The target is the sialyltransferase PMO 188 from Vibrionaceae, possibly a single domain of it: MGWGETKEYYAQQQVNVINNAINDTSPYYLGEDYDLFFKGHPAGGIINDIILGNFPDMINIPAKISFEVLMMTGMLPDTVAGIASSLYFTIPADKVNFIVFTSSDTITDREEALKSPSVQVMLMLGIVKEKDVLFWADLPDCSSGVCIDK

The starting design is a 76-residue minibinder: SKKPIFLYVADPNDLNMNSEELKAEIKKEKAELREVKKNHPDNHLIKEFYRRRIKALKAQLILVEKEEREAARAAQ

The predicted pose of the binder on its target:
């Protein structure tokens, strides 16, 4: 994989996910102004740096801080969204807004993409509803400051 | 007044684990639940989160094993 390009691409897709959540021109807008928190991949490296650099007011939760410690300190979020992760199994389902599954930018068959085991386990356990399962290709492009369907 | 908190998750508790990786993860999570029961017996919230995590991993294992068997059959 053209590793620098792939990492830049993945970081920019995540920046776009966050922008969809916080930009009021997006159909995925959370509906109000939030304090932003980021729980990054422990080995995310430059991907995490790029995402955090795009949101200077976003608070980075260090990768070494376990989610269990966050719960014990009362840092339960009001809403959660992001990249598909087993972390969602430990978050109350009524706090999960949407889940974005990483996929190639060429997924054109949503019904087939929904059949993957990772998506199906989330649906079967009621962690997310089908309408709130998103893929990279499904999201408007918010890079201009206005969210525009692709 | 206190602004609500949005948590963006980029943590890759990787849902692309194969069946061998899932079995190892389930074993690890069960061991961690045993430590939580021992060290934090009154913290029912953390215990419940581990139980939910183990249940979900077991369900995922069933689906991944089915997909692996079907993929092996299709390659014949």
């Amino acid at each position: 994989m053209g590793w620098g390009e792939t990492k830049e691409y993945y970081a920019q897709q995540q920046v776009n996910v966050i922008n969809n959540a916080i930009n009021d021109t997006s159909p995925y807008y959370l509906g109000e102004d939030y304090d932003l928190f980021f729980k990054g991949h422990p080995a995310g490296g430059i991907i995490n740096d790029i995402i955090l650099g795009n949101f200077p007011d976003m608070i980075n939760i260090p990768a070494k801080i376990s989610f269990e410690v966050l719960m014990m300190t009362g840092m339960l979020p009001d809403t959660v969204a992001g990249i598909a992760s087993s972390l969602y199994f430990t978050i109350p389902a009524d706090k999960v807004n949407f889940i974005v599954f990483t996929s190639s930018d060429t997924i054109t068959d949503r019904e087939e993409a929904l059949k993957s085991p990772s998506v199906q386990v989330m649906l079967m356990l009621g962690i997310v509803k089908e309408k709130d399962v998103l893929f990279w290709a499904d999201l408007p492009d918010c890079s201009s400051g206005v969210c525009i369907d692709k | 007044s206190k602004k609500p908190i949005f948590l963006y998750v980029a943590d890759p508790n990787d849902l692309n684990m194969n069946s061998e990786e899932l079995k190892a993860e389930i074993k690890k999570e069960k061991a961690e639940l045993r430590e939580v029961k021992k060290n934090h017996p009154d913290n029912h919230l953390i215990k419940e989160f581990y139980r939910r995590r183990i249940k979900a991993l077991k369900a995922q294992l069933i689906l991944v094993e089915k997909e692996e068997r079907e993929a092996a059959r299709a390659a014949q």

The site has two parts. The binder's first strand pairs with two target segments, D35 to H41 and D78 to I83. Its second helix lies across a helical surface that includes target E68, M72, F89, T90 and V121, with binder loop residue L15 tucked in nearby. Every structure and effect on binding described here is computed, not measured.

The first step, Y8R+Y50F, is predicted to weaken binding. Binder Y8, on the strand, had hydrogen-bonded to target Q14 and rested against V17, I18 and F38, while binder Y50, on the helix, met target E68. Arginine may suit that largely nonpolar patch poorly, but the variant cannot be placed reliably, and either mutation could be responsible.

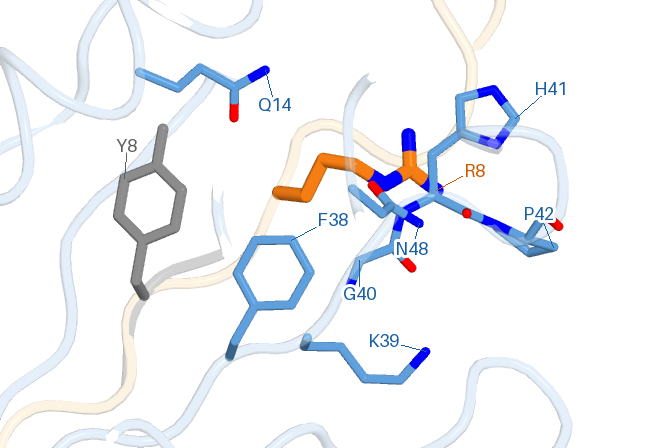
Y8R, overlaid on the earlier pose near target Q14 and F38, with the old side chain gray, the new one orange and target residues blue. Dashes in these pictures mark polar contacts in a single prediction; the discussion ignores those that don't recur across predictions.

R53F+L57R, both on the helix, leaves predicted binding about level, so the starting design stays. Position 53 trades a hydrogen bond to target S86 for packing across S86, F89 and T90, perhaps an even exchange. Position 57 only grazes the target either way.

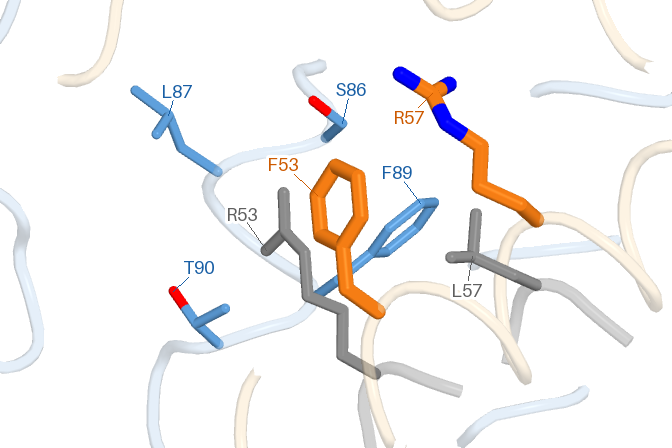
R53F and L57R beside target S86, F89 and T90.

L15V+V64I is expected neither to help nor to hurt, and is not kept. The shorter valine in the loop loses target S86 and F89. Possibly in compensation, binder I64 settles against target P117 and binder N16 hydrogen-bonds to target S118.

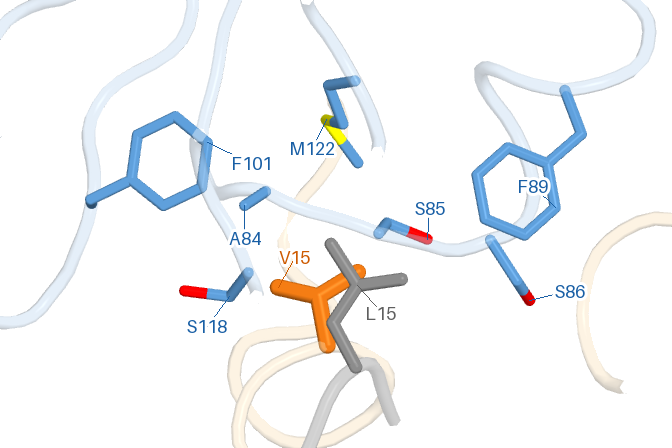
L15V among target A84, S85, F89, S118 and M122.

By the model, A10S+D11P+Y50A is about as likely to bind as the start, which again stays. The two loop residues had made backbone hydrogen bonds to target K39, H41 and S85, and proline cannot donate such a bond. The variant's placement is uncertain, so this is weak evidence that these positions tolerate change.

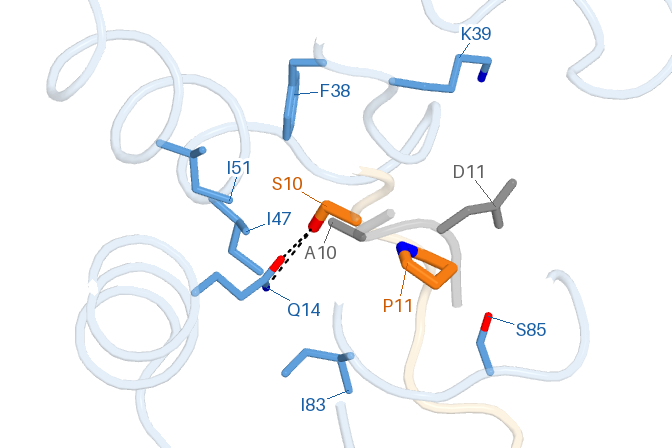
A10S and D11P near target F38, K39 and S85.

L7I+V9D+F49Y is predicted to bind better and becomes the best design so far. The strand slips by one residue: binder I7 takes over the backbone pairing with target F37 and K39 from binder Y8, and its side chain now meets target I18, L36 and A81. Position 9 leaves target L87 and Y88, pairs with K39 and H41, and hydrogen-bonds to Y10, a suitable partner for aspartate. On the helix, binder Y49 adds a hydroxyl and a hydrogen bond to target E68. With the pose shifting too, no single mutation can take the credit.

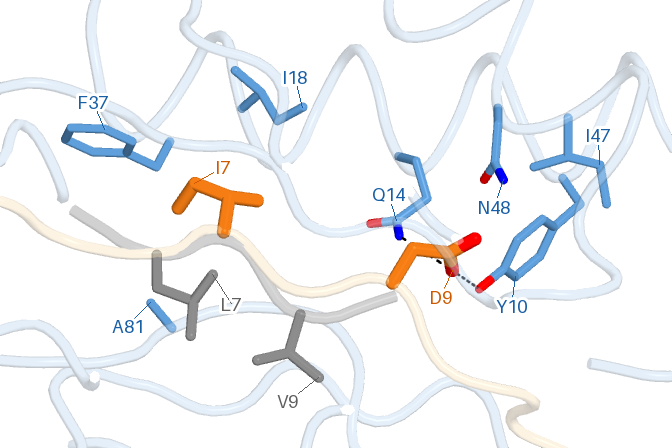
L7I and V9D with target Y10, Q14, I18 and A81.

A59V+Q60P is far inferior by the score. Both positions lay near target V121, and the model finds no trustworthy pose for the variant. Proline probably disrupts the helix, though its effect is not separated from the valine's.

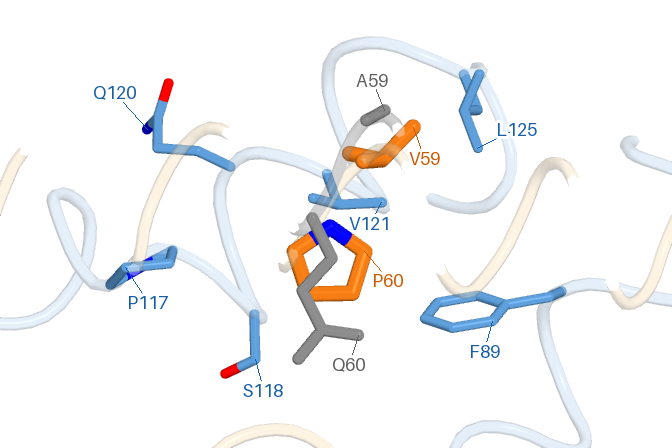
A59V and Q60P, overlaid on the earlier pose near target P117, V121 and L125.

K3R+N13V, in the loops flanking the strand, is expected to hurt. Position 3 loses its backbone hydrogen bonds to target D33 and D35, and binder V13 finds no lasting partner. Binder F6 and D14 also lose hydrogen bonds, which suggests a loosening that a new bond from binder R52 to target I91 cannot offset.

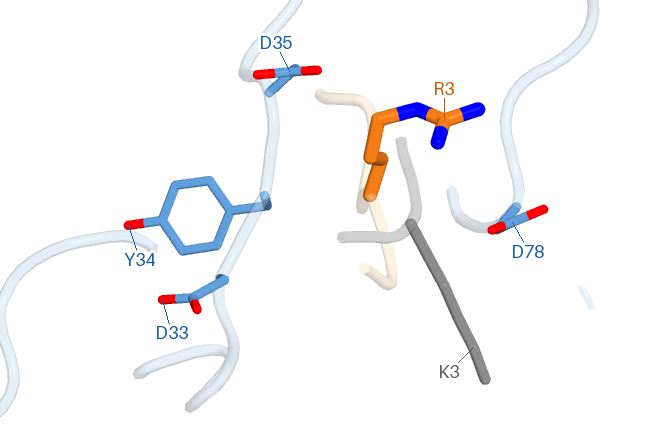
K3R beside target D33, Y34, D35 and D78.

With I5F+R52T, the design is predicted to bind worse. The larger ring on the strand keeps the backbone pairing and adds target A21 and A81, while binder T52 still touches target T90. Binder L57 loses target F89, but the contacts do not clearly explain the decline.

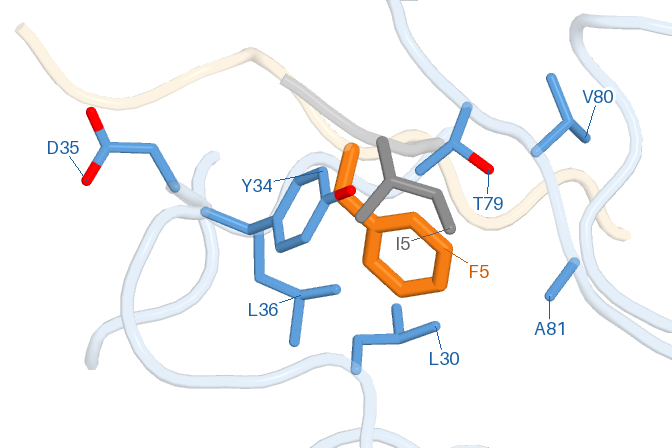
I5F among target L30, Y34, L36 and A81.

A59L is predicted to strengthen binding and is carried forward. Alanine on the helix scarcely reached target V121, whereas leucine spans V121, M124 and L125. Covering this hydrophobic patch probably accounts for the gain, which comes despite a lost backbone bond between binder F6 and target A81.

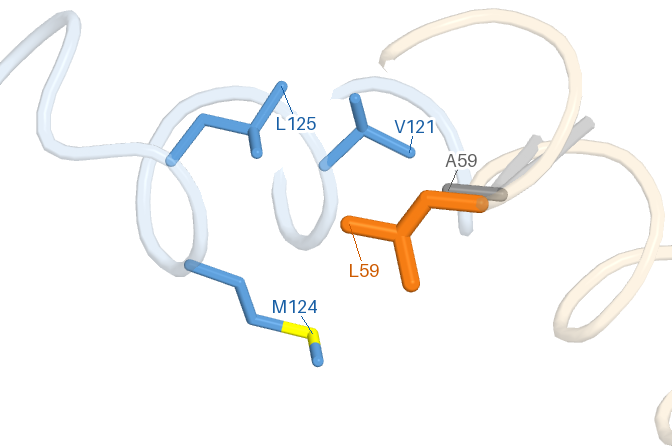
A59L facing target V121, M124 and L125.

F6M+Y49L is less likely to bind, by the model, than the best design so far. Methionine on the strand restores the bond to target A81 but exchanges packing against F37 and I61 for K39 and F67. Leucine on the helix loses target F67 and the hydrogen bond to E68. The loss of either aromatic residue may be the cost.

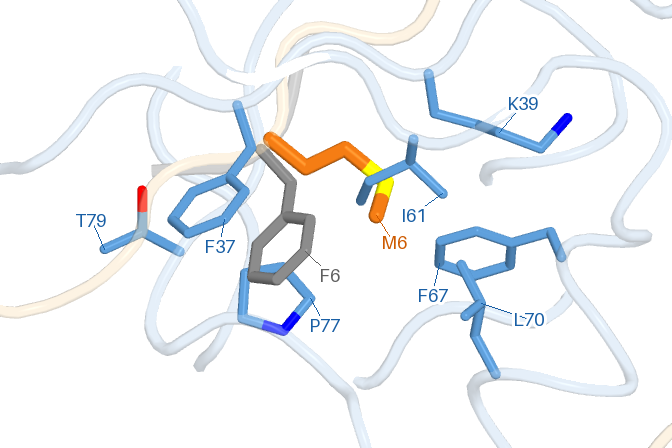
F6M among target F37, I61, F67 and P77.

I46L makes no real difference to the score and is not adopted. Both isomers lie against target E68 and M72, although binder H40 and N43 lose their hold on the latter.

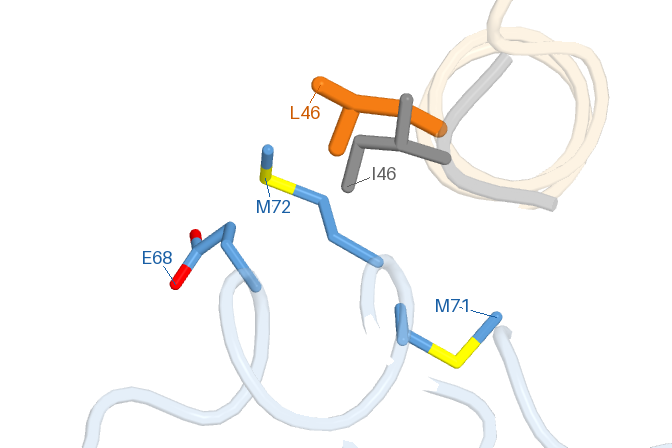
I46L beside target E68, M71 and M72.

A10V is predicted to weaken binding. Just past the strand, alanine sat against target L87, while valine meets target Y10 and S85 instead. Binder L15, R53 and L57 all lose contacts, so the branched side chain may be nudging both loop and helix out of place.

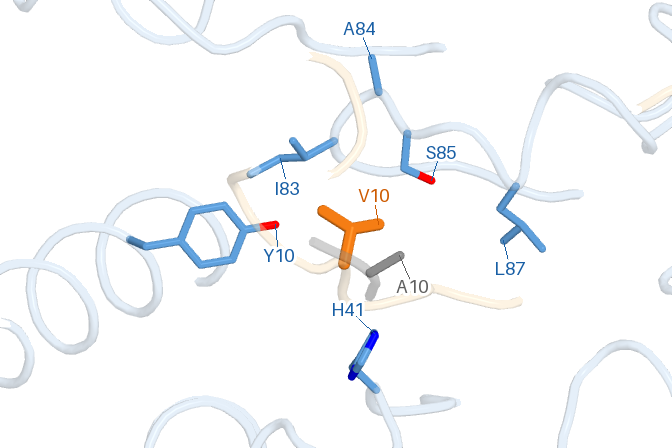
A10V near target Y10, S85 and L87.

The step N13G+L45D+I46L is inferior by the score. Neither binder G13 nor D45 holds a contact, binder L46 keeps only target M72, and binder Y49 loses target F67. Since I46L alone was neutral, suspicion falls on a more flexible loop, the new charge on the helix, or the combination.

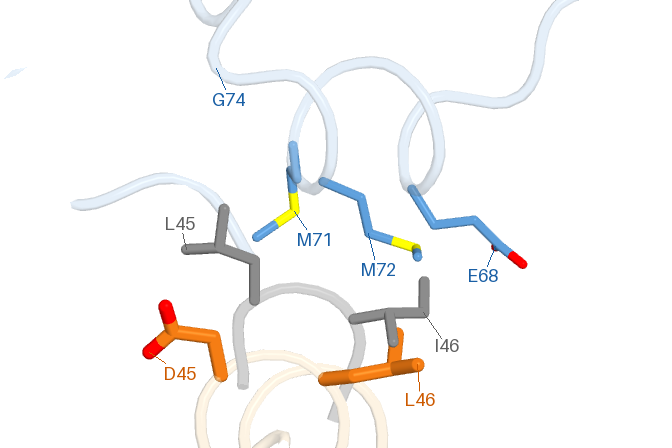
L45D and I46L near target E68, M71, M72 and G74.

L59I is expected to hurt. Isoleucine reaches the same target V121, M124 and L125, so the local contacts offer no explanation. Its beta branch is less comfortable in a helix and may alter the fit, and binder L15 does lose target F101.

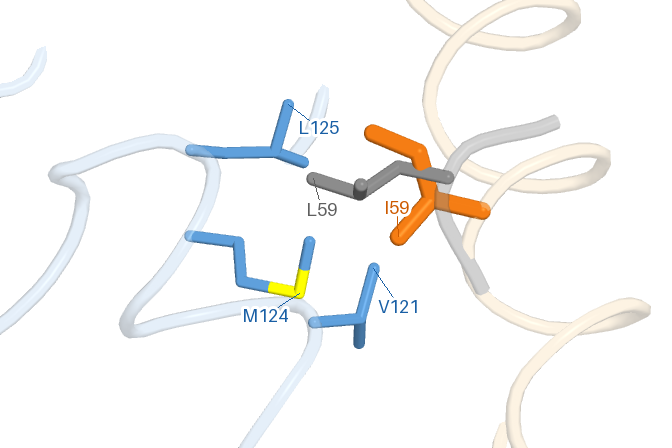
L59I against target V121, M124 and L125.

R53Y+Q60L is superior by the score and becomes the best design so far. Tyrosine gives up arginine's hydrogen bonds to target S86 and lies across S86, F89 and T90. Where glutamine touched only target V121, leucine also reaches F89, P117 and S118, extending the helix's nonpolar face. Phenylalanine at 53 made similar contacts without a gain, which hints that L60 matters, but that test had a different background and partner mutation.

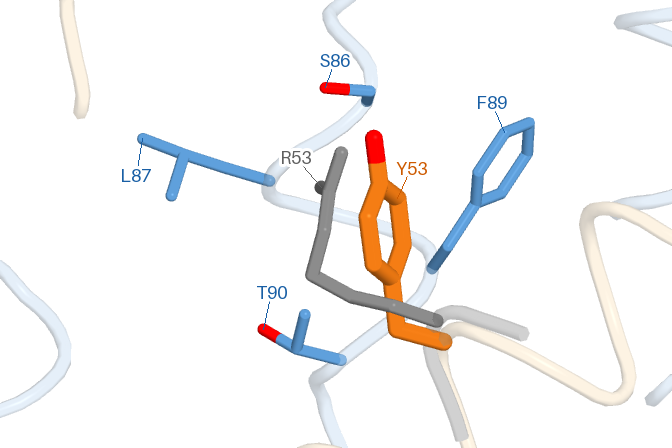
R53Y beside target S86, F89 and T90.

Y49Q leaves predicted binding essentially unchanged, and tyrosine stays. Glutamine retains only target M71, giving up F67, T90 and the hydrogen bond to E68. Apparently neither the ring nor that bond is essential in this design.

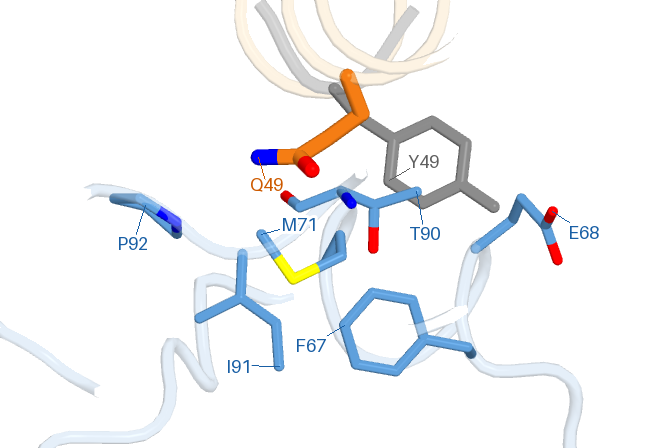
Y49Q among target F67, E68, M71 and T90.

K3E+A10P+L59N is predicted to bind far worse. No dependable pose emerges, but each mutation has a plausible cost. Glutamate brings negative charge near target D33 and D35, proline constrains the loop beside target L87, and asparagine offers a polar group to target V121 and L125.

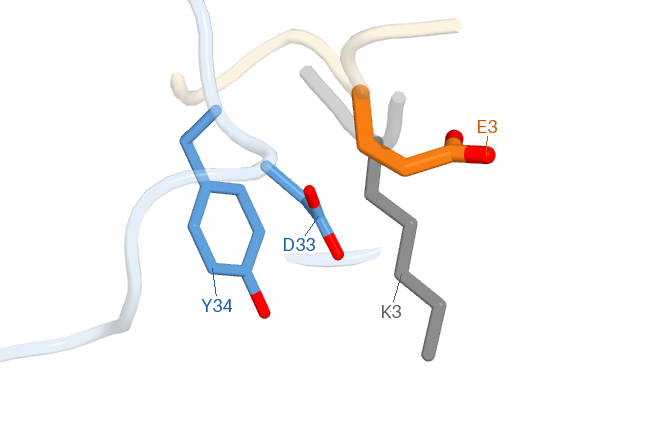
K3E near target D33 and Y34.

The best design overall carries L7I+V9D+F49Y+R53Y+A59L+Q60L and is predicted to bind far better than the start, with a confidently modelled interface: SKKPIFIYDADPNDLNMNSEELKAEIKKEKAELREVKKNHPDNHLIKEYYRRYIKALKLLLILVEKEEREAARAAQ

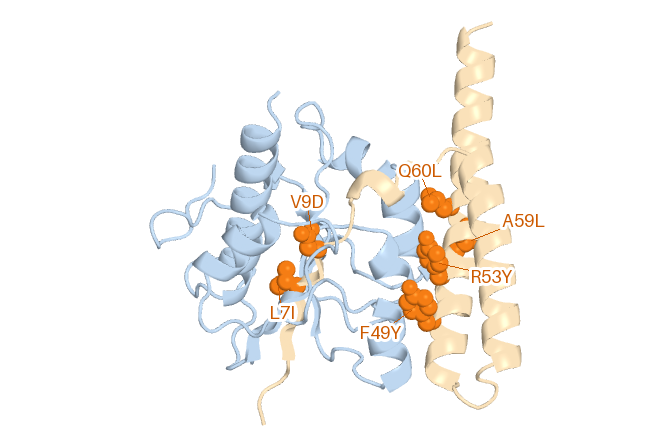
The final complex, with the target pale blue, the binder pale orange and the side chains that differ from the start as orange spheres.

The predictions favor a binder strand that pairs with target D35 to H41 on one side and T79 and A81 on the other. In the best design it carries hydrophobic I5, F6, I7 and Y8, then D9, which hydrogen-bonds to target Y10 and Q14. In the following binder loop, small alanine is preferred to valine at 10, and a nonpolar residue at 15 sits against target A84 and M122.

On the binder helix, the clearest preference is leucine at 59, over alanine or isoleucine, against target V121 and L125. Tyrosine at 53 and leucine at 60 are favored as a pair around target F89, while position 46 accepts leucine and 49 accepts glutamine. Extra bulk or extra contacts do not guarantee a predicted gain. Judging only from combined mutations, the model disfavors proline within the helix or at 10, arginine at 8, a polar residue at 59, and replacing binder K3 beside the target's acidic D33 and D35.